# Refining a minibinder against ComFB, swap by swap

The target is competence protein ComFB from Bacillota.

Target sequence: MLMNYMEEIVSRYLDKILKDPEYASICKCNFCKDDIKAMALNNLNPFYITTKRGEVYAEYSSYEIQHQAEIIKEVIKAAEFVSLHPNH

Starting binder: MSMFKIMVKGAEILAKYDKELAQLYSQVTMERIAKGKRDPAKMEKATNEIIKYAKNGEKEKAKKILKKLQ

Folding the sequences together gives this model.
Amino acid sequence: MLMNYMEEIVSRYLDKILKDPEYASICKCNFCKDDIKAMALNNLNPFYITTKRGEVYAEYSSYEIQHQAEIIKEVIKAAEFVSLHPNH
Amino acid sequence: MSMFKIMVKGAEILAKYDKELAQLYSQVTMERIAKGKRDPAKMEKATNEIIKYAKNGEKEKAKKILKKLQ
């Protein structure tokens, strides 16, 4: 199955950020979470993989480590934007 | 300032001098967040010191600070 691994990374970082007390005011509903993820993903390069290659775990982890700060930056920007402009 | 924002800013600056230091810095900072060691003032001071050593080419001194933070 073709998938964008960046979706998994963004989802995990968003969950960690939303647990941080400094971000406690950000809405945690699924609609807001999806808006945040969508905005962050649209500002990041996708990393498309297949399930046949999923066992090459070290390569995916290395990619994530190399881009960790960039990814977190975009997730934070998206979270702050959605918090100021909620659609619910 | 949140620990996440400190990490993003510090990693971006460090990457200009040494990508390995930037990666290690991000990893160490995320480990501290996961352990609940959320002291932004301490982390910001350490970040500035790490950046100073990186700018001067003193990579091993920067790594020593990072190892103490782990």

All structures and binding effects here come from computation, not from measurement.

## Trial 1: F4->N

Q: The binder's F4, in helix 1, rests against target residues K16, I17, D20 and I72. What does F4->N do?

A: It comes out far behind in the prediction, and F4 stays. No reliable binding pose emerges, probably because a small amide cannot replace the ring's broad nonpolar surface.

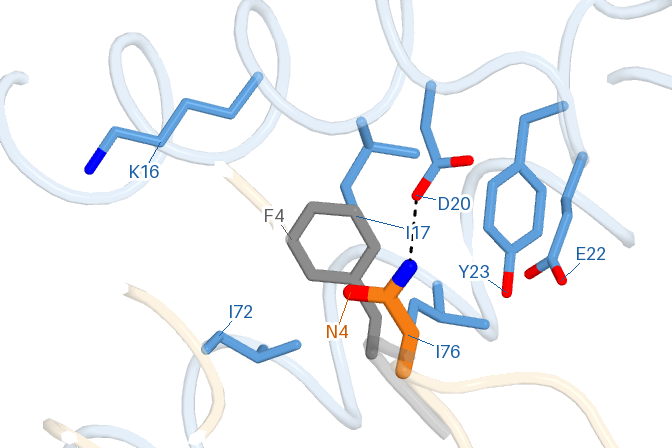
F4->N, with the old side chain in gray, the new one in orange and target residues, including K16, I17, D20 and I72, in blue. Each close-up shows one of several predicted models, with close polar atoms joined by dashes; the discussion ignores those that don't recur across predictions.

## Trial 2: M1->Q

Q: M1, in the binder's opening loop, has no steady contact with the target. How does M1->Q fare?

A: It outperforms in silico and becomes the parent sequence, the base for further swaps. Q1 only grazes the target's E22, too little to explain the gain.

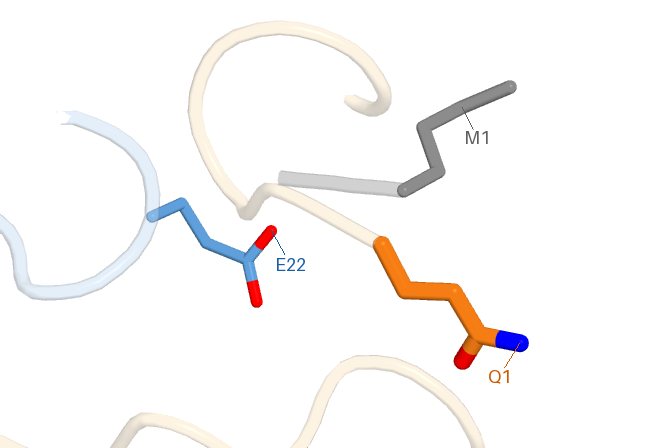
M1->Q beside the target's E22.

## Trial 3: F4->I

Q: The binder's F4 lies against the target's hydrophobic I17 and I72. What happens with F4->I, which is also hydrophobic?

A: The swap is predicted to be strongly deleterious and is dropped. The binder cannot be placed with confidence, which suggests that a shorter, branched side chain fits poorly where the flat ring sits.

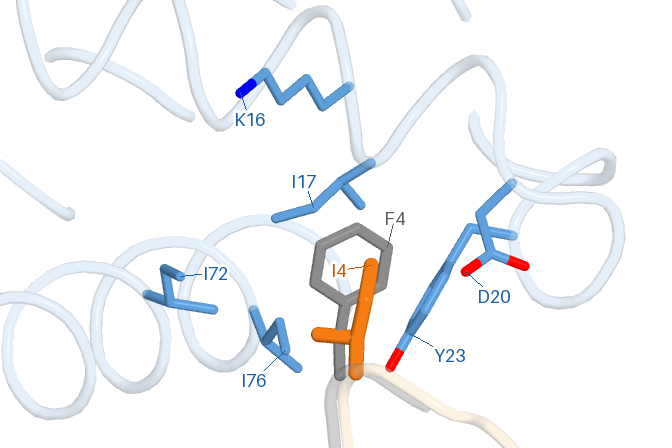
F4->I among target residues K16, I17, D20 and I72.

## Trial 4: F4->R

Q: The binder's F4 also touches the target's acidic D20. What comes of adding a positive charge with F4->R?

A: Affinity is expected to fall sharply, so F4 remains. The model finds no convincing arrangement for the pair. Any attraction to D20 is probably outweighed by losing the ring and putting a charge beside isoleucines.

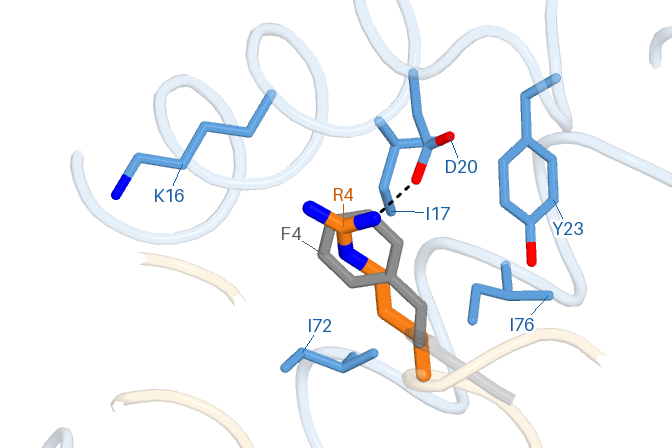
F4->R near the target's D20, I17 and I72.

## Trial 5: F4->N

Q: With Q1 in the binder, F4 still contacts the target's K16, I17, D20 and I72. How does F4->N do in this background?

A: It underperforms in silico and is not kept. This time a pose emerges, with N4 hydrogen bonding to the target's D20 and E22 and leaning on Y23. However, it leaves I17 and I72, and the binder's V8 also loses I72. The polar bonds apparently do not repay the lost hydrophobic contact.

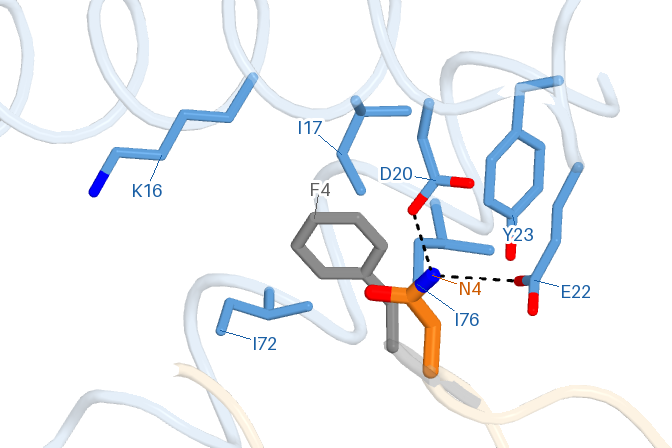
F4->N with target residues I17, D20, E22, Y23 and I72.

## Trial 6: S26->R

Q: S26, in the binder's helix 2, brushes the target's Q68 and A69. What is the effect of S26->R?

A: The design falls far behind in the prediction, and S26 stays. There is no dependable pose to inspect, but arginine may be too bulky for a spot so close to the target's helix.

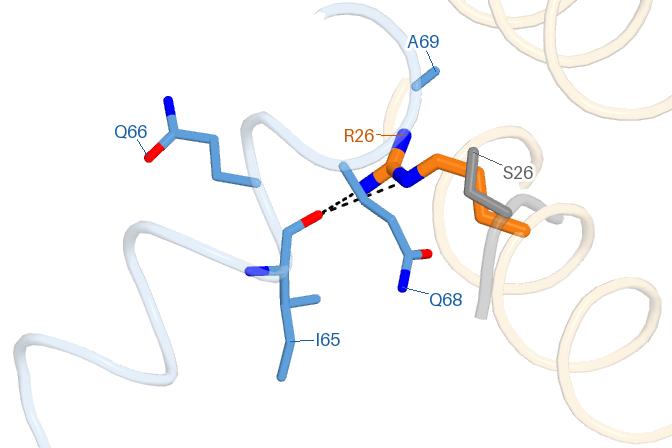
S26->R beside the target's I65, Q66, Q68 and A69.

## Trial 7: A11->M

Q: A11, in the binder's helix 1, just reaches the target's A69. What does the longer side chain of A11->M bring?

A: It is expected to reduce affinity and is set aside. M11 settles against the target's Q68 and A69, but its neighbors shift. The binder's M7 loses A69, its Q23 trades Q66 for I65, and its S26 gains a hydrogen bond to Q68. The added bulk may disturb more than it contributes.

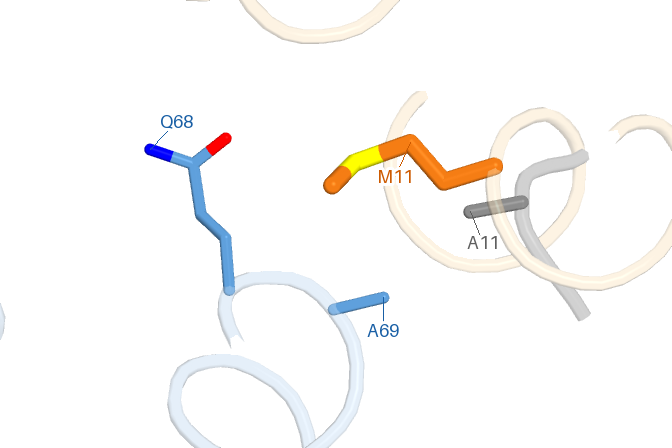
A11->M next to target residues Q68 and A69.

## Trial 8: A34->D

Q: A34, in the binder's helix 2, makes no lasting contact with the target. How does A34->D turn out?

A: It comes out ahead in the prediction, and D34 joins Q1 in the parent sequence. D34 forms a salt bridge with the target's K16, which the binder's M30 now also touches. The target's D20 loses its salt bridge with the binder's R38 but gains a hydrogen bond from the binder's S2. The new charge pair is the likely source of the gain.

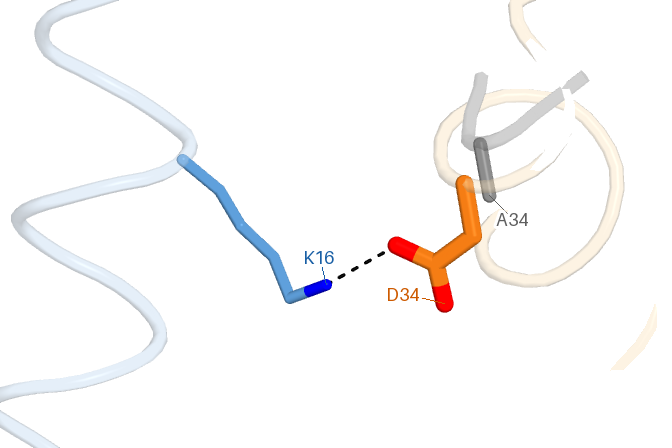
A34->D and the target's K16.

## Trial 9: F4->V

Q: The binder's F4 continues to cover the target's K16, I17, D20 and I72. What follows from F4->V?

A: The swap underperforms by a wide margin in silico and is discarded. As with isoleucine, no trustworthy pose appears. Valine is presumably too small to span this patch.

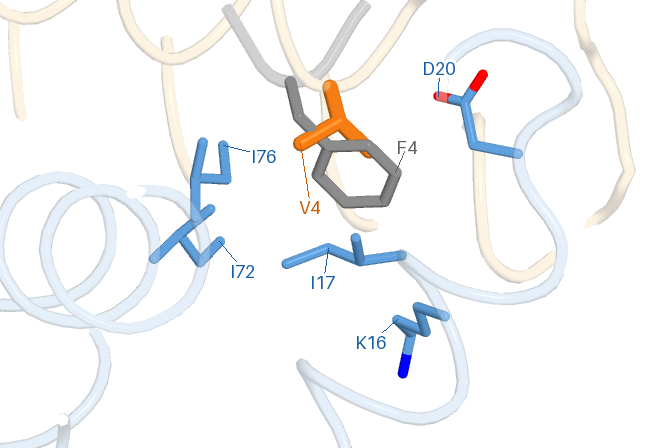
F4->V amid the target's K16, I17, D20 and I72.

## Trial 10: M7->L

Q: M7, in the binder's helix 1, lost the target's A69 when D34 arrived and now only skims I72. What does M7->L change?

A: It is predicted to be beneficial, so the parent sequence now carries Q1, L7 and D34. L7 nestles against both A69 and I72, and the binder's S26 gains a hydrogen bond to the target's Q68. Leucine, branched and less flexible than methionine, may fit this nonpolar surface more snugly.

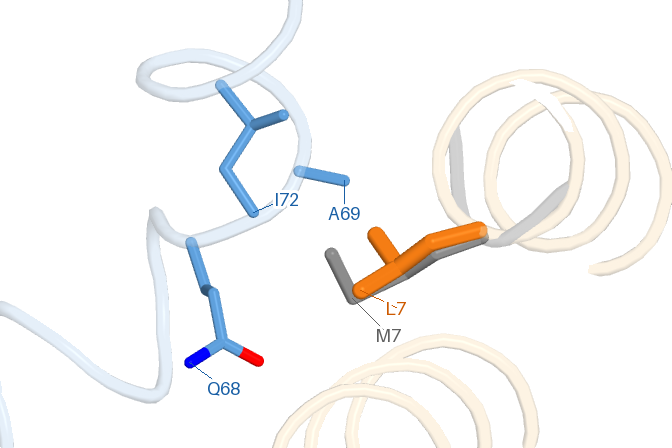
M7->L alongside target residues Q68, A69 and I72.

## Trial 11: F4->M

Q: F4->M puts a flexible chain where the binder's ring meets the target's K16, I17, D20 and I72. How does it compare?

A: It comes out behind in the prediction, and F4 is retained. M4 holds on to K16, I17 and I72 but not D20. Methionine seems long enough to reach the patch, yet covers it less fully than a ring.

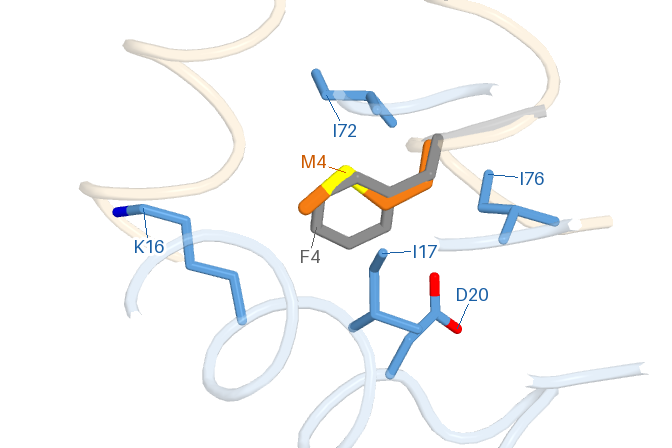
F4->M with the target's K16, I17, D20 and I72.

## Trial 12: F4->K

Q: The binder's F4 touches the target's charged K16 and D20 as well as I17 and I72. What about F4->K?

A: It is expected to reduce affinity greatly and is not carried forward. K4 makes a salt bridge with D20 and lies along the target's I17, I72 and I76, but leaves K16. The binder's S2 also loses its hydrogen bond to D20. A charge pair appears to be a poor trade for the ring.

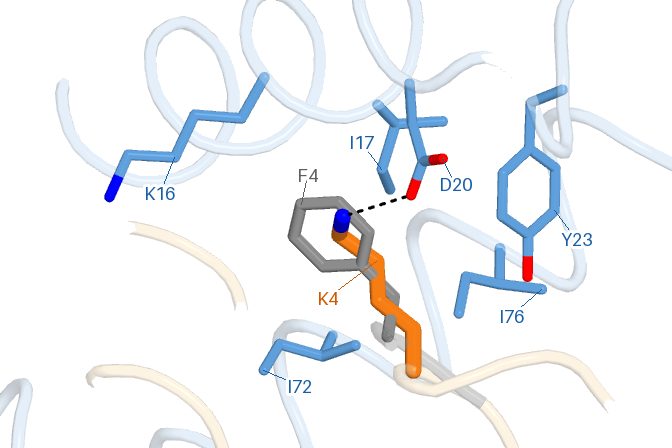
F4->K among target residues I17, D20, I72 and I76.

## Trial 13: Q1->M

Q: The binder's Q1 lightly touches the target's E22. What happens when Q1->M restores the starting residue?

A: The swap is predicted to be neutral, and Q1 stays. M1 touches E22 just as lightly, while the binder's S2 moves its hydrogen bond from the target's D20 to Y23. The contacts do not explain why glutamine's earlier advantage is absent here.

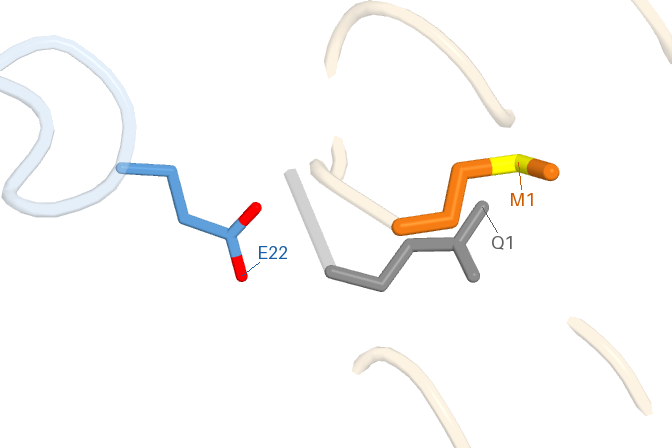
Q1->M near the target's E22.

## Trial 14: S26->N

Q: The binder's S26 now hydrogen bonds to the target's Q68. How does another polar residue do, with S26->N?

A: It underperforms the parent sequence in silico, so S26 remains. N26 loses that bond and makes only glancing contact with the target's I65 and Q68. The binder's Q27 also loses its backbone hydrogen bond to Q68, and its Q23 leaves Q66. As with arginine, a larger side chain may keep helix 2 from seating closely.

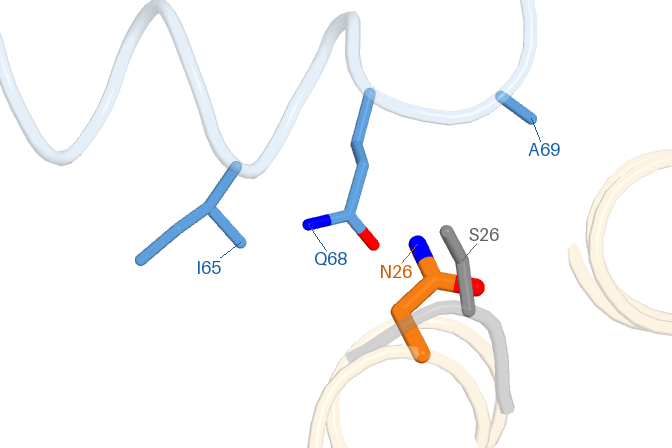
S26->N next to the target's I65, Q68 and A69.

## Trial 15: R38->E

Q: R38, in a binder loop, now makes only faint contact with the target's D20. What does reversing its charge with R38->E do?

A: The two designs come out about level in the prediction, and R38 is kept. E38 has no stable target contact. With the salt bridge to D20 already gone, there is probably little to lose.

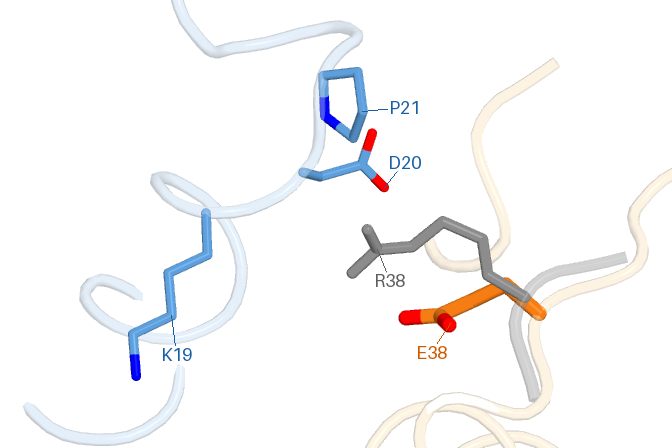
R38->E with target residues K19, D20 and P21.

## Trial 16: R38->D

Q: R38->D puts a shorter acid where the binder's R38 grazes the target's D20. Does length matter?

A: Affinity is expected to stay about the same, and the parent sequence is unchanged. D38 likewise finds no steady partner, suggesting that this position now lies outside the working interface.

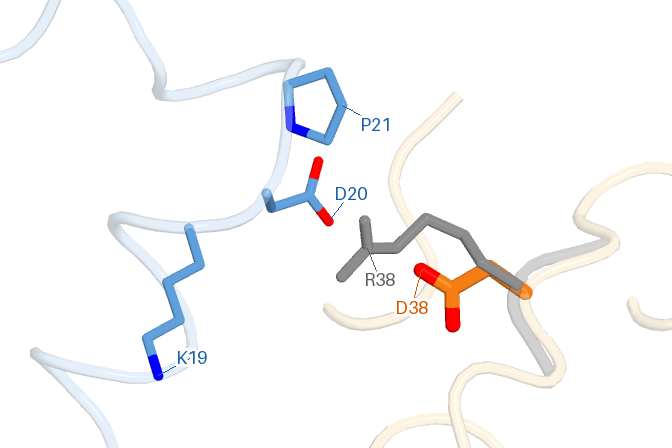
R38->D and the target's K19, D20 and P21.

## Trial 17: F4->Y

Q: F4->Y adds a hydroxyl to the binder's ring, which sits against the target's K16, I17, D20 and I72. What is the result?

A: It is predicted to be neutral, and F4 stays. Y4 keeps all those contacts, though the binder's M30 loses I72. This points to the aromatic ring as the feature that matters.

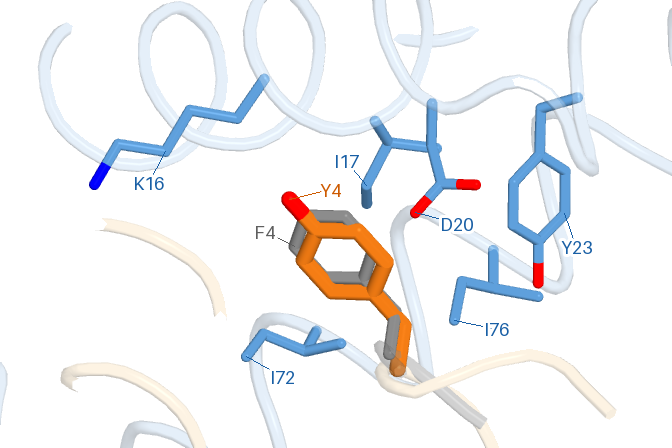
F4->Y beside target residues K16, I17, D20 and I72.

## What ComFB wants from a binder

The best design carries M1->Q + M7->L + A34->D and comes out far ahead of the starting binder in the prediction, with a confidently modelled interface.

Final sequence: QSMFKILVKGAEILAKYDKELAQLYSQVTMERIDKGKRDPAKMEKATNEIIKYAKNGEKEKAKKILKKLQ

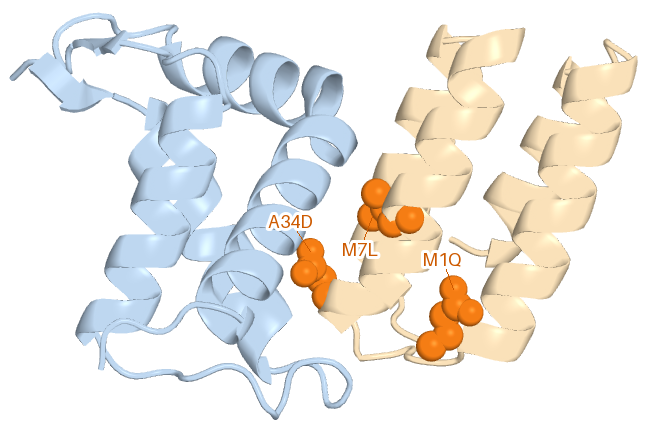
The final complex, with the target in pale blue, the binder in pale orange and the side chains that differ from the start as orange spheres.

Above all, the predictions favor an aromatic ring at binder position 4, against the target's K16, I17, D20 and I72. Phenylalanine and tyrosine do about equally well, while every non-aromatic replacement tried falls behind, even those that gain hydrogen bonds or a salt bridge.

They also favor leucine at binder position 7 against the target's A69 and I72, aspartate at 34 opposite K16, and a small serine at 26 beside Q68. Extra bulk at 11 or 26 is disfavored in the swaps tried. Position 38 tolerates a charge reversal, and glutamine's edge at position 1 depends on the background.

The rest of the modelled interface goes untested by swaps. The binder's K5 and E12 form salt bridges with the target's E80 and K73, its V8 and M30 add nonpolar contact around I72, and its S2, Q23 and Q27 meet polar target residues.